Student: The target is cytokinin riboside 5'-monophosphate phosphoribohydrolase from Actinomycetota: MRIAVYCSASSSIDQKYLDLAFDIGVAIANVGADLVWGGGQISMMGAAAKGARERGAKTFGVIPEKLVTVEFEDPEATEMFIVSNMRTRKAKIEELADAFIMLPGGIGTLEEFFEIWVGRKLGYHSKPVVVCDPYGTFALLRSALDYLSDEEFIGANPNELVAWCSDIPSTILACTK

The starting minibinder is: NNELEEIDEKIRRVAEKIAEMMEKLYEMEEEIEEAMEEGEDEEAEELEEEYEAAMRSFIELIEIFVKLFEEKQRLEQQ

The two are predicted to dock like this:
Amino acid sequence: MRIAVYCSASSSIDQKYLDLAFDIGVAIANVGADLVWGGGQISMMGAAAKGARERGAKTFGVIPEKLVTVEFEDPEATEMFIVSNMRTRKAKIEELADAFIMLPGGIGTLEEFFEIWVGRKLGYHSKPVVVCDPYGTFALLRSALDYLSDEEFIGANPNELVAWCSDIPSTILACTK
Amino acid sequence: NNELEEIDEKIRRVAEKIAEMMEKLYEMEEEIEEAMEEGEDEEAEELEEEYEAAMRSFIELIEIFVKLFEEKQRLEQQ
Repeated sequence: MRIAVYCSASSSIDQKYLDLAFDIGVAIANVGADLVWGGGQISMMGAAAKGARERGAKTFGVIPEKLVTVEFEDPEATEMFIVSNMRTRKAKIEELADAFIMLPGGIGTLEEFFEIWVGRKLGYHSKPVVVCDPYGTFALLRSALDYLSDEEFIGANPNELVAWCSDIPSTILACTK
Repeated sequence: NNELEEIDEKIRRVAEKIAEMMEKLYEMEEEIEEAMEEGEDEEAEELEEEYEAAMRSFIELIEIFVKLFEEKQRLEQQ
């Protein structure tokens, strides 16, 4: 079983998010799963890969050619897939993984959330998509999306197409059910 | 009060724009997938560039909306 992690590559991120990424990597390994991720060593990406590897999980990276030097491609990956662009990165990650975890982070994580959500809305796959938000980082976003749905501005509420979890054990359970 | 009415009007305008952008993103994603399935690589590439720009604009609208929503909650507690 392979679980993908979407997280921030930002060099300026609170330590608690780095710790969360590391602990998610550990938890993936502890249930006998392997990690799929963006293939980089920076920030939360590096922390998730380190946590998984330290507990014996295989790590499968997917990195666009243009980002190899920017994200510092991880030479310790079990396998690294170098792809042509961000869309092929997304497609390859979706091919490799059986479940997806979104962690809180910078603007790129928010963009990834909506891209994954659009794919679920259009019915591209039925694999579990789980947001792990122990700090309530997405609380205002969730309330805003609920408002849009409740007031009938939008037909489908993005909050309902993913599983929302506030801790690591429930996140892993939602991925493996 | 007048501040709550003004913020509600801004919220409605931004909410409508968000809904329009969501529909546009769905349409663009379907168009990209169709172009790729038909081997129309140049069209798919152009659509991908437009999609990325639309997504960035959409995220900016979401951030604006969240701030307006938060400000409305603050005003309601005065």

All structures and binding effects here are predictions from modelled interfaces, not measurements. What does the first step, E63R+V66I, do?

Tutor: On the binder's second helix, E63 grazes target I107, while V66 rests on target L140 and L141. The pair is predicted to strongly destabilize the complex, so the starting design remains the reference, the best so far on which each step builds. No reliable binding pose emerges, so contacts cannot explain the loss or assign it to either mutation.

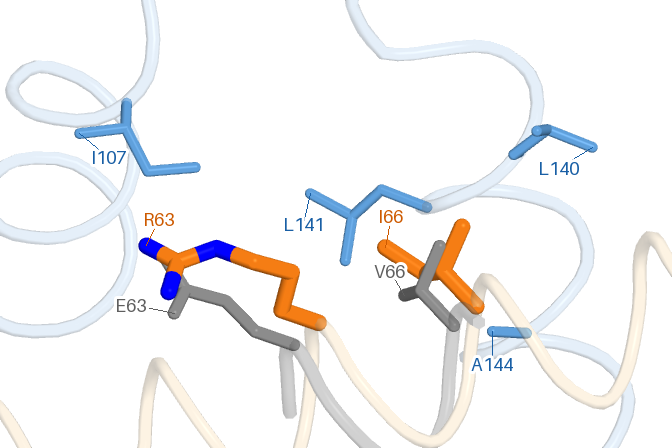
V66I and E63R are shown with target I107, L140, L141 and A144, with old side chains gray, new ones orange and target residues blue. Dashes in these pictures mark polar contacts in a single prediction; some don't hold up in repeat predictions, and the text doesn't count them.

Student: What about A15G+L75I?

Tutor: Binder A15, on the first helix, lies against target F153; L75, on the second, has no consistent target contact. This pair is also predicted to destabilize the complex greatly and is dropped. Again the binder cannot be placed with confidence.

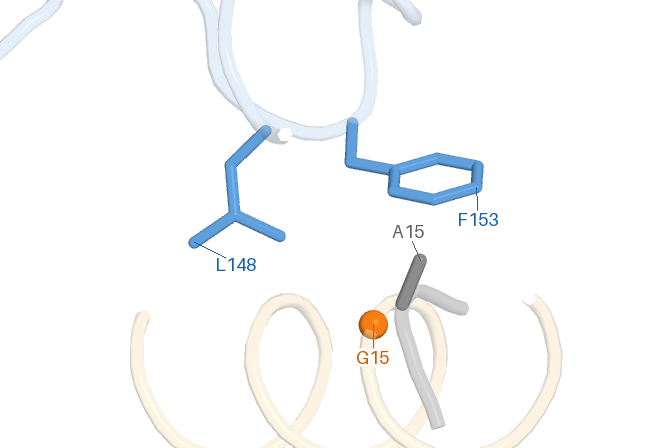
A15G is shown with target L148 and F153.

Student: And A15L?

Tutor: Replacing that same alanine beside target F153 is predicted to destabilize the complex severely, so A15 stays. There is no dependable pose to inspect, but leucine may be too bulky where the helix approaches the target closely.

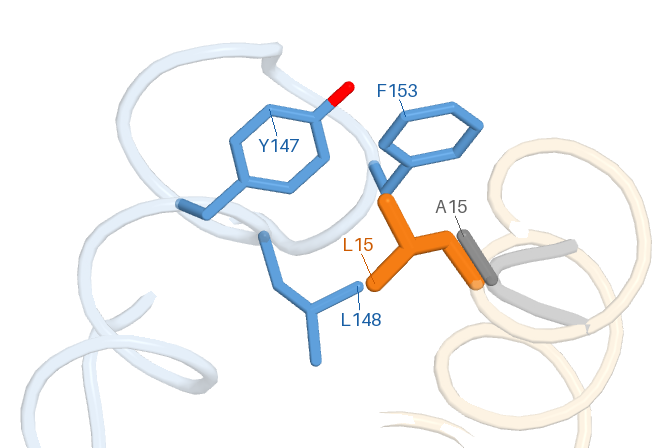
A15L, overlaid on the earlier design's pose, is shown with target Y147, L148 and F153.

Student: What happens next door, with E16K?

Tutor: Binder E16 also leans on target F153. The mutation is predicted to stabilize the complex and becomes the reference. K16 only brushes the ring in this model, and binder E48 loses its packing against target R87, so contacts do not explain the gain. One possibility is that a positive charge suits the surroundings of target E151.

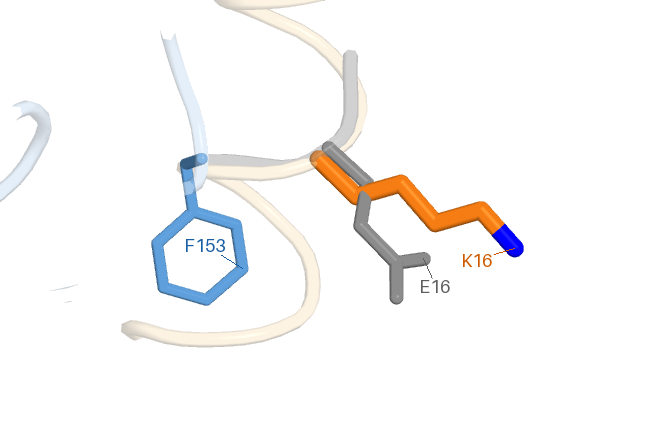
E16K is shown with target F153.

Student: How does A15G fare alone?

Tutor: It removes the methyl group that meets target F153. That is predicted to destabilize the complex, and the reference holds. G15 barely reaches target L148 and F153, and contacts shift elsewhere, with binder I62 leaving target F114. In this background, alanine seems to fill a small space that glycine leaves empty.

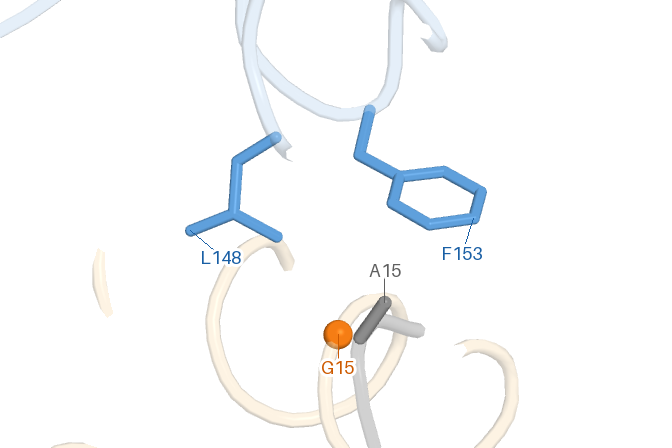
A15G is shown beside target L148 and F153.

Student: What comes of I32V+E33R+E52R+E63L?

Tutor: On the first helix, I32 touches target R87, while E33 forms a salt bridge with it and contacts target Y124. On the second, E52 has no steady partner and E63 skims target I107 and L110. Together the mutations are predicted to stabilize the complex, and all four enter the reference.

V32 still touches target R87. R33 keeps the tyrosine contact and pairs with target E94, though it sits near the like charge of target R87. R52 reaches target M86, and L63 settles against target I107 and L110. Leucine plausibly suits that nonpolar patch better than a carboxylate, which is costly to take out of water, but no mutation can be credited alone.

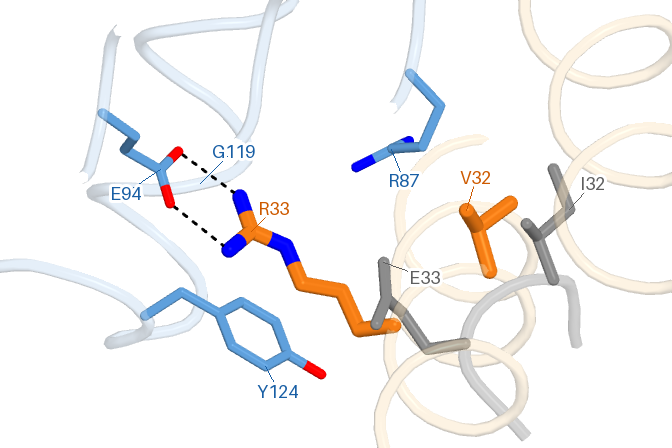
E33R and I32V are shown with target R87, E94, G119 and Y124.

Student: What does I62M do?

Tutor: In the reference, I62 on the second helix only grazes target L141. The mutation is predicted to leave stability about the same and is not kept. Methionine reaches target L145, but that contact may be offset by the cost of ordering a flexible side chain.

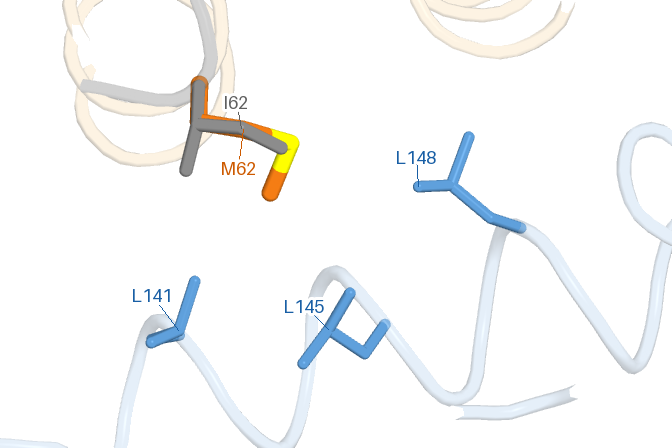
I62M is shown with target L141, L145 and L148.

Student: And L63F?

Tutor: Binder L63 covers target I107 and L110. Predicted stability hardly changes, so leucine stays. Phenylalanine covers the same two residues, suggesting that this patch accepts either hydrophobic side chain without rewarding extra bulk.

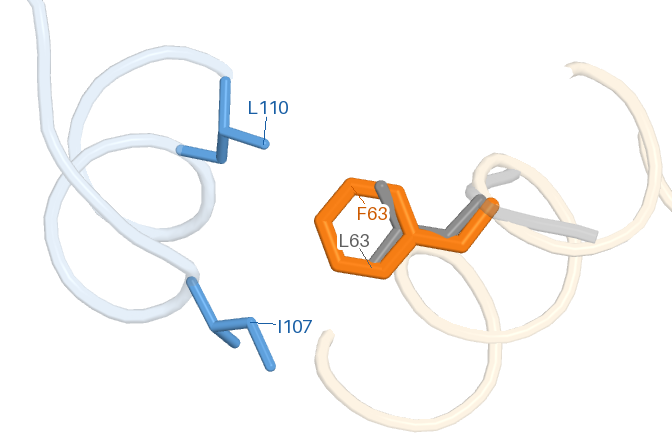
L63F is shown with target I107 and L110.

Student: How about Y26I+I59V?

Tutor: Y26, on the first helix, lies against target W117, V118, K121 and L122. I59, on the second, meets target I107, L110, E111 and F114. The pair is predicted to stabilize the complex and becomes the reference.

I26 keeps the tyrosine's partners, while V59 retains target L110 and E111. Binder E29 and R33 gain hydrogen bonds to target Y124, although salt bridges from binder R33 and R56 to target E94 and E111, respectively, disappear. The smaller side chains may let the helices seat better, but their separate effects are unknown.

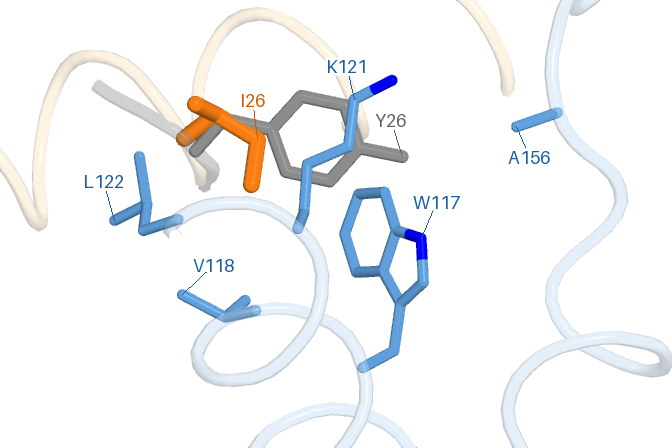
Y26I is shown with target W117, V118, K121, L122 and A156.

Student: What happens with F65L?

Tutor: F65, on the second helix, spans target A144, Y147 and L148. Leucine is predicted to destabilize the complex, so F65 stays. L65 keeps target A144 and L148 but misses Y147, and binder V66 loses target L141. The ring probably provides reach and aromatic packing that leucine cannot match.

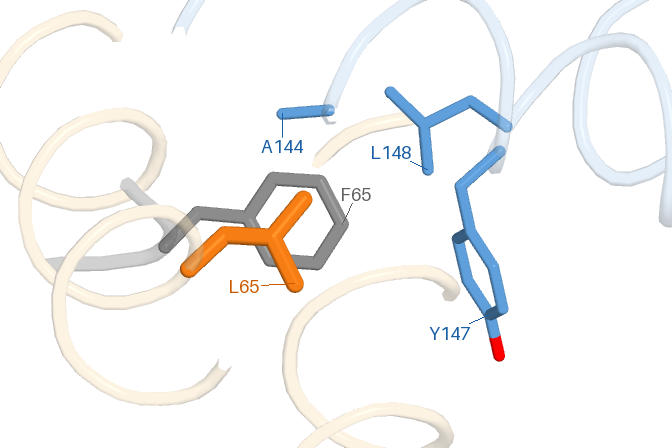
F65L is shown with target A144, Y147 and L148.

Student: And the combination A19G+F65L?

Tutor: A19, on the first helix, touches target F153, and F65 has the partners just described. This step is predicted to destabilize the complex too, and is set aside. G19 only skims target F153 and I154, L65 again misses target Y147, and binder E29 loses its hydrogen bond to target Y124. Since F65L is unfavorable alone, the glycine's share is unclear.

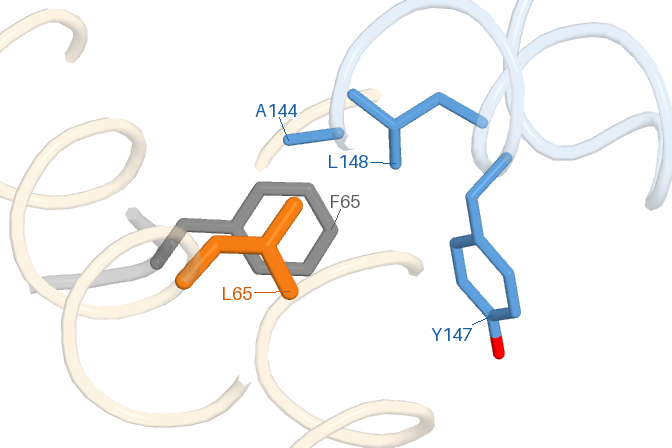
F65L is shown beside target A144, Y147 and L148.

Student: What about A15G+F69L?

Tutor: Binder A15 still meets target F153, while F69, late in the second helix, rests on target A144 and Y147. The complex is predicted to be about as stable as before, and neither mutation is adopted. G15 makes only glancing contact with target L148 and F153, while L69 keeps both of the ring's partners. Glycine's earlier cost therefore seems to depend on the surrounding sequence, though the contacts do not show why.

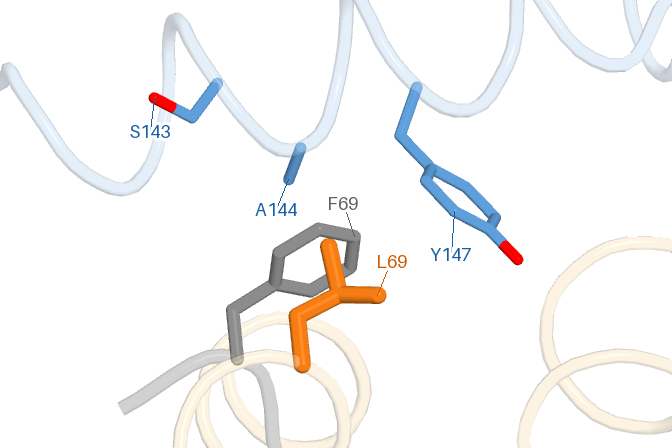
F69L is shown with target S143, A144 and Y147.

Student: What does L25V+I26E+V32T+E70R do?

Tutor: On the first helix, L25 has no regular partner, I26 contacts target W117, V118, K121 and L122, and V32 now barely reaches target R87. On the second, E70 lies against target L140. The set is predicted to have little net effect on stability, so the reference stands.

V25 brushes target V118, T32 meets target R87, and R70 keeps target L140. E26 gives up target W117 but forms a salt bridge with target K121, while binder E29 loses its hold on target Y124. Gains and losses may cancel, so this does not show that each mutation is harmless.

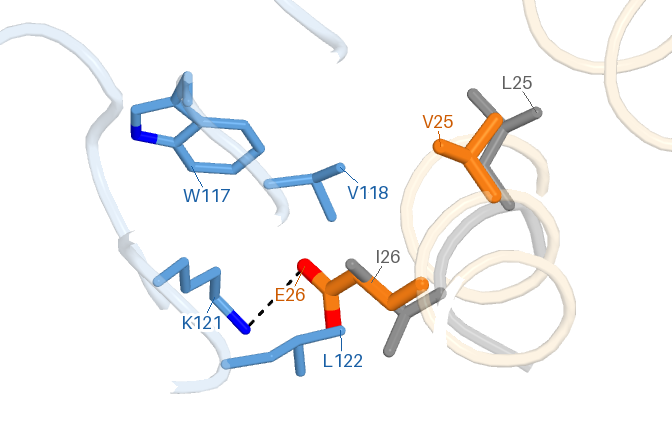
I26E and L25V are shown with target W117, V118, K121 and L122.

Student: How does F69L fare by itself?

Tutor: It replaces the ring resting on target A144 and Y147. Stability is predicted to be essentially unchanged, and F69 stays. Leucine keeps both contacts, although binder V66 loses target L141. Unlike leucine at binder position 65, it still reaches target Y147, which may be why it is tolerated.

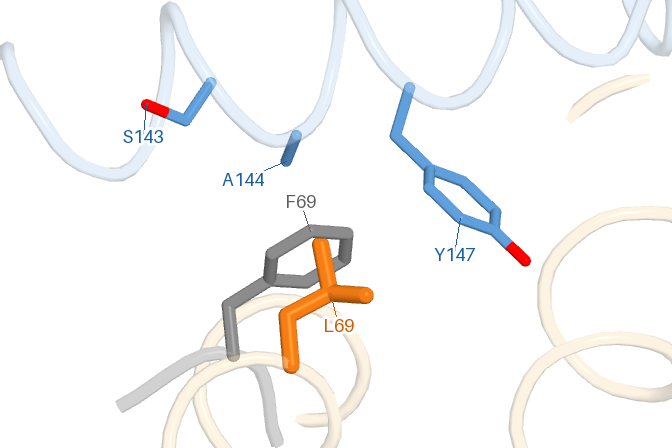
F69L is shown beside target S143, A144 and Y147.

Student: And M22L?

Tutor: M22 extends from the first helix to target W117, I154 and P158. The mutation is predicted to destabilize the complex and is not kept. L22 retains only target W117, and binder E29 and R33 lose their hydrogen bonds to target Y124. Methionine's longer, unbranched chain probably reaches where leucine cannot.

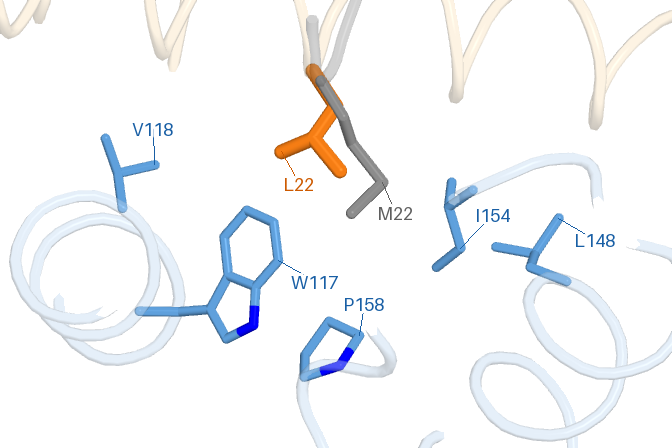
M22L is shown with target W117, V118, L148, I154 and P158.

Student: Which design is best overall?

Tutor: The one carrying E16K+Y26I+I32V+E33R+E52R+I59V+E63L, a combination predicted to stabilize the complex greatly relative to the start, with a confidently modelled interface. Its sequence is: NNELEEIDEKIRRVAKKIAEMMEKLIEMEEEVREAMEEGEDEEAEELEEEYRAAMRSFVELILIFVKLFEEKQRLEQQ

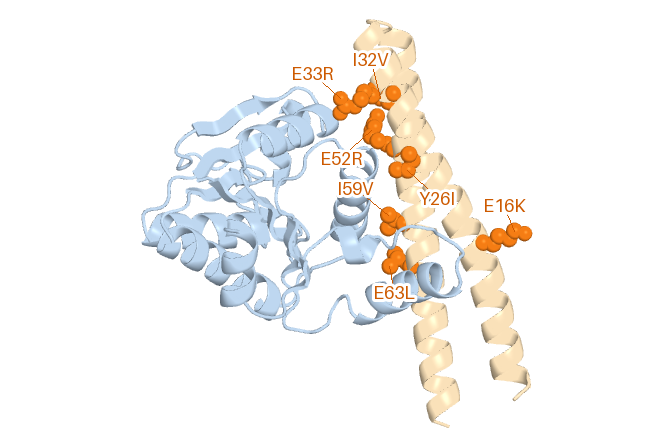
The whole final complex is shown with the target pale blue, the binder pale orange and side chains that differ from the start as orange spheres.

Student: What does this target want from a binder?

Tutor: The predictions favor two helices presenting a closely fitted, mostly nonpolar face. The clearest preferences are methionine at binder position 22, reaching target W117, I154 and P158, and phenylalanine at 65, against target Y147. Alanine is the safest choice at 15, beside target F153, and lysine is favored over glutamate at 16.

Binder M55, F58 and I62 gather on target F114, and V66 covers target L140 and L141. Binder I26 and V59 are favored as a pair, while positions 63 and 69 accept either leucine or phenylalanine. At the polar edge, binder E29 and E48 pair with target R87, binder R12 pairs with target E151, and binder E29 and R33 hydrogen-bond to target Y124.

The predictions argue against leucine at binder positions 15, 22 and 65, and against E63R+V66I together. Glycine at 15 is risky, though tolerated in one background. Being hydrophobic is not enough here: each side chain's length and shape need to suit its site.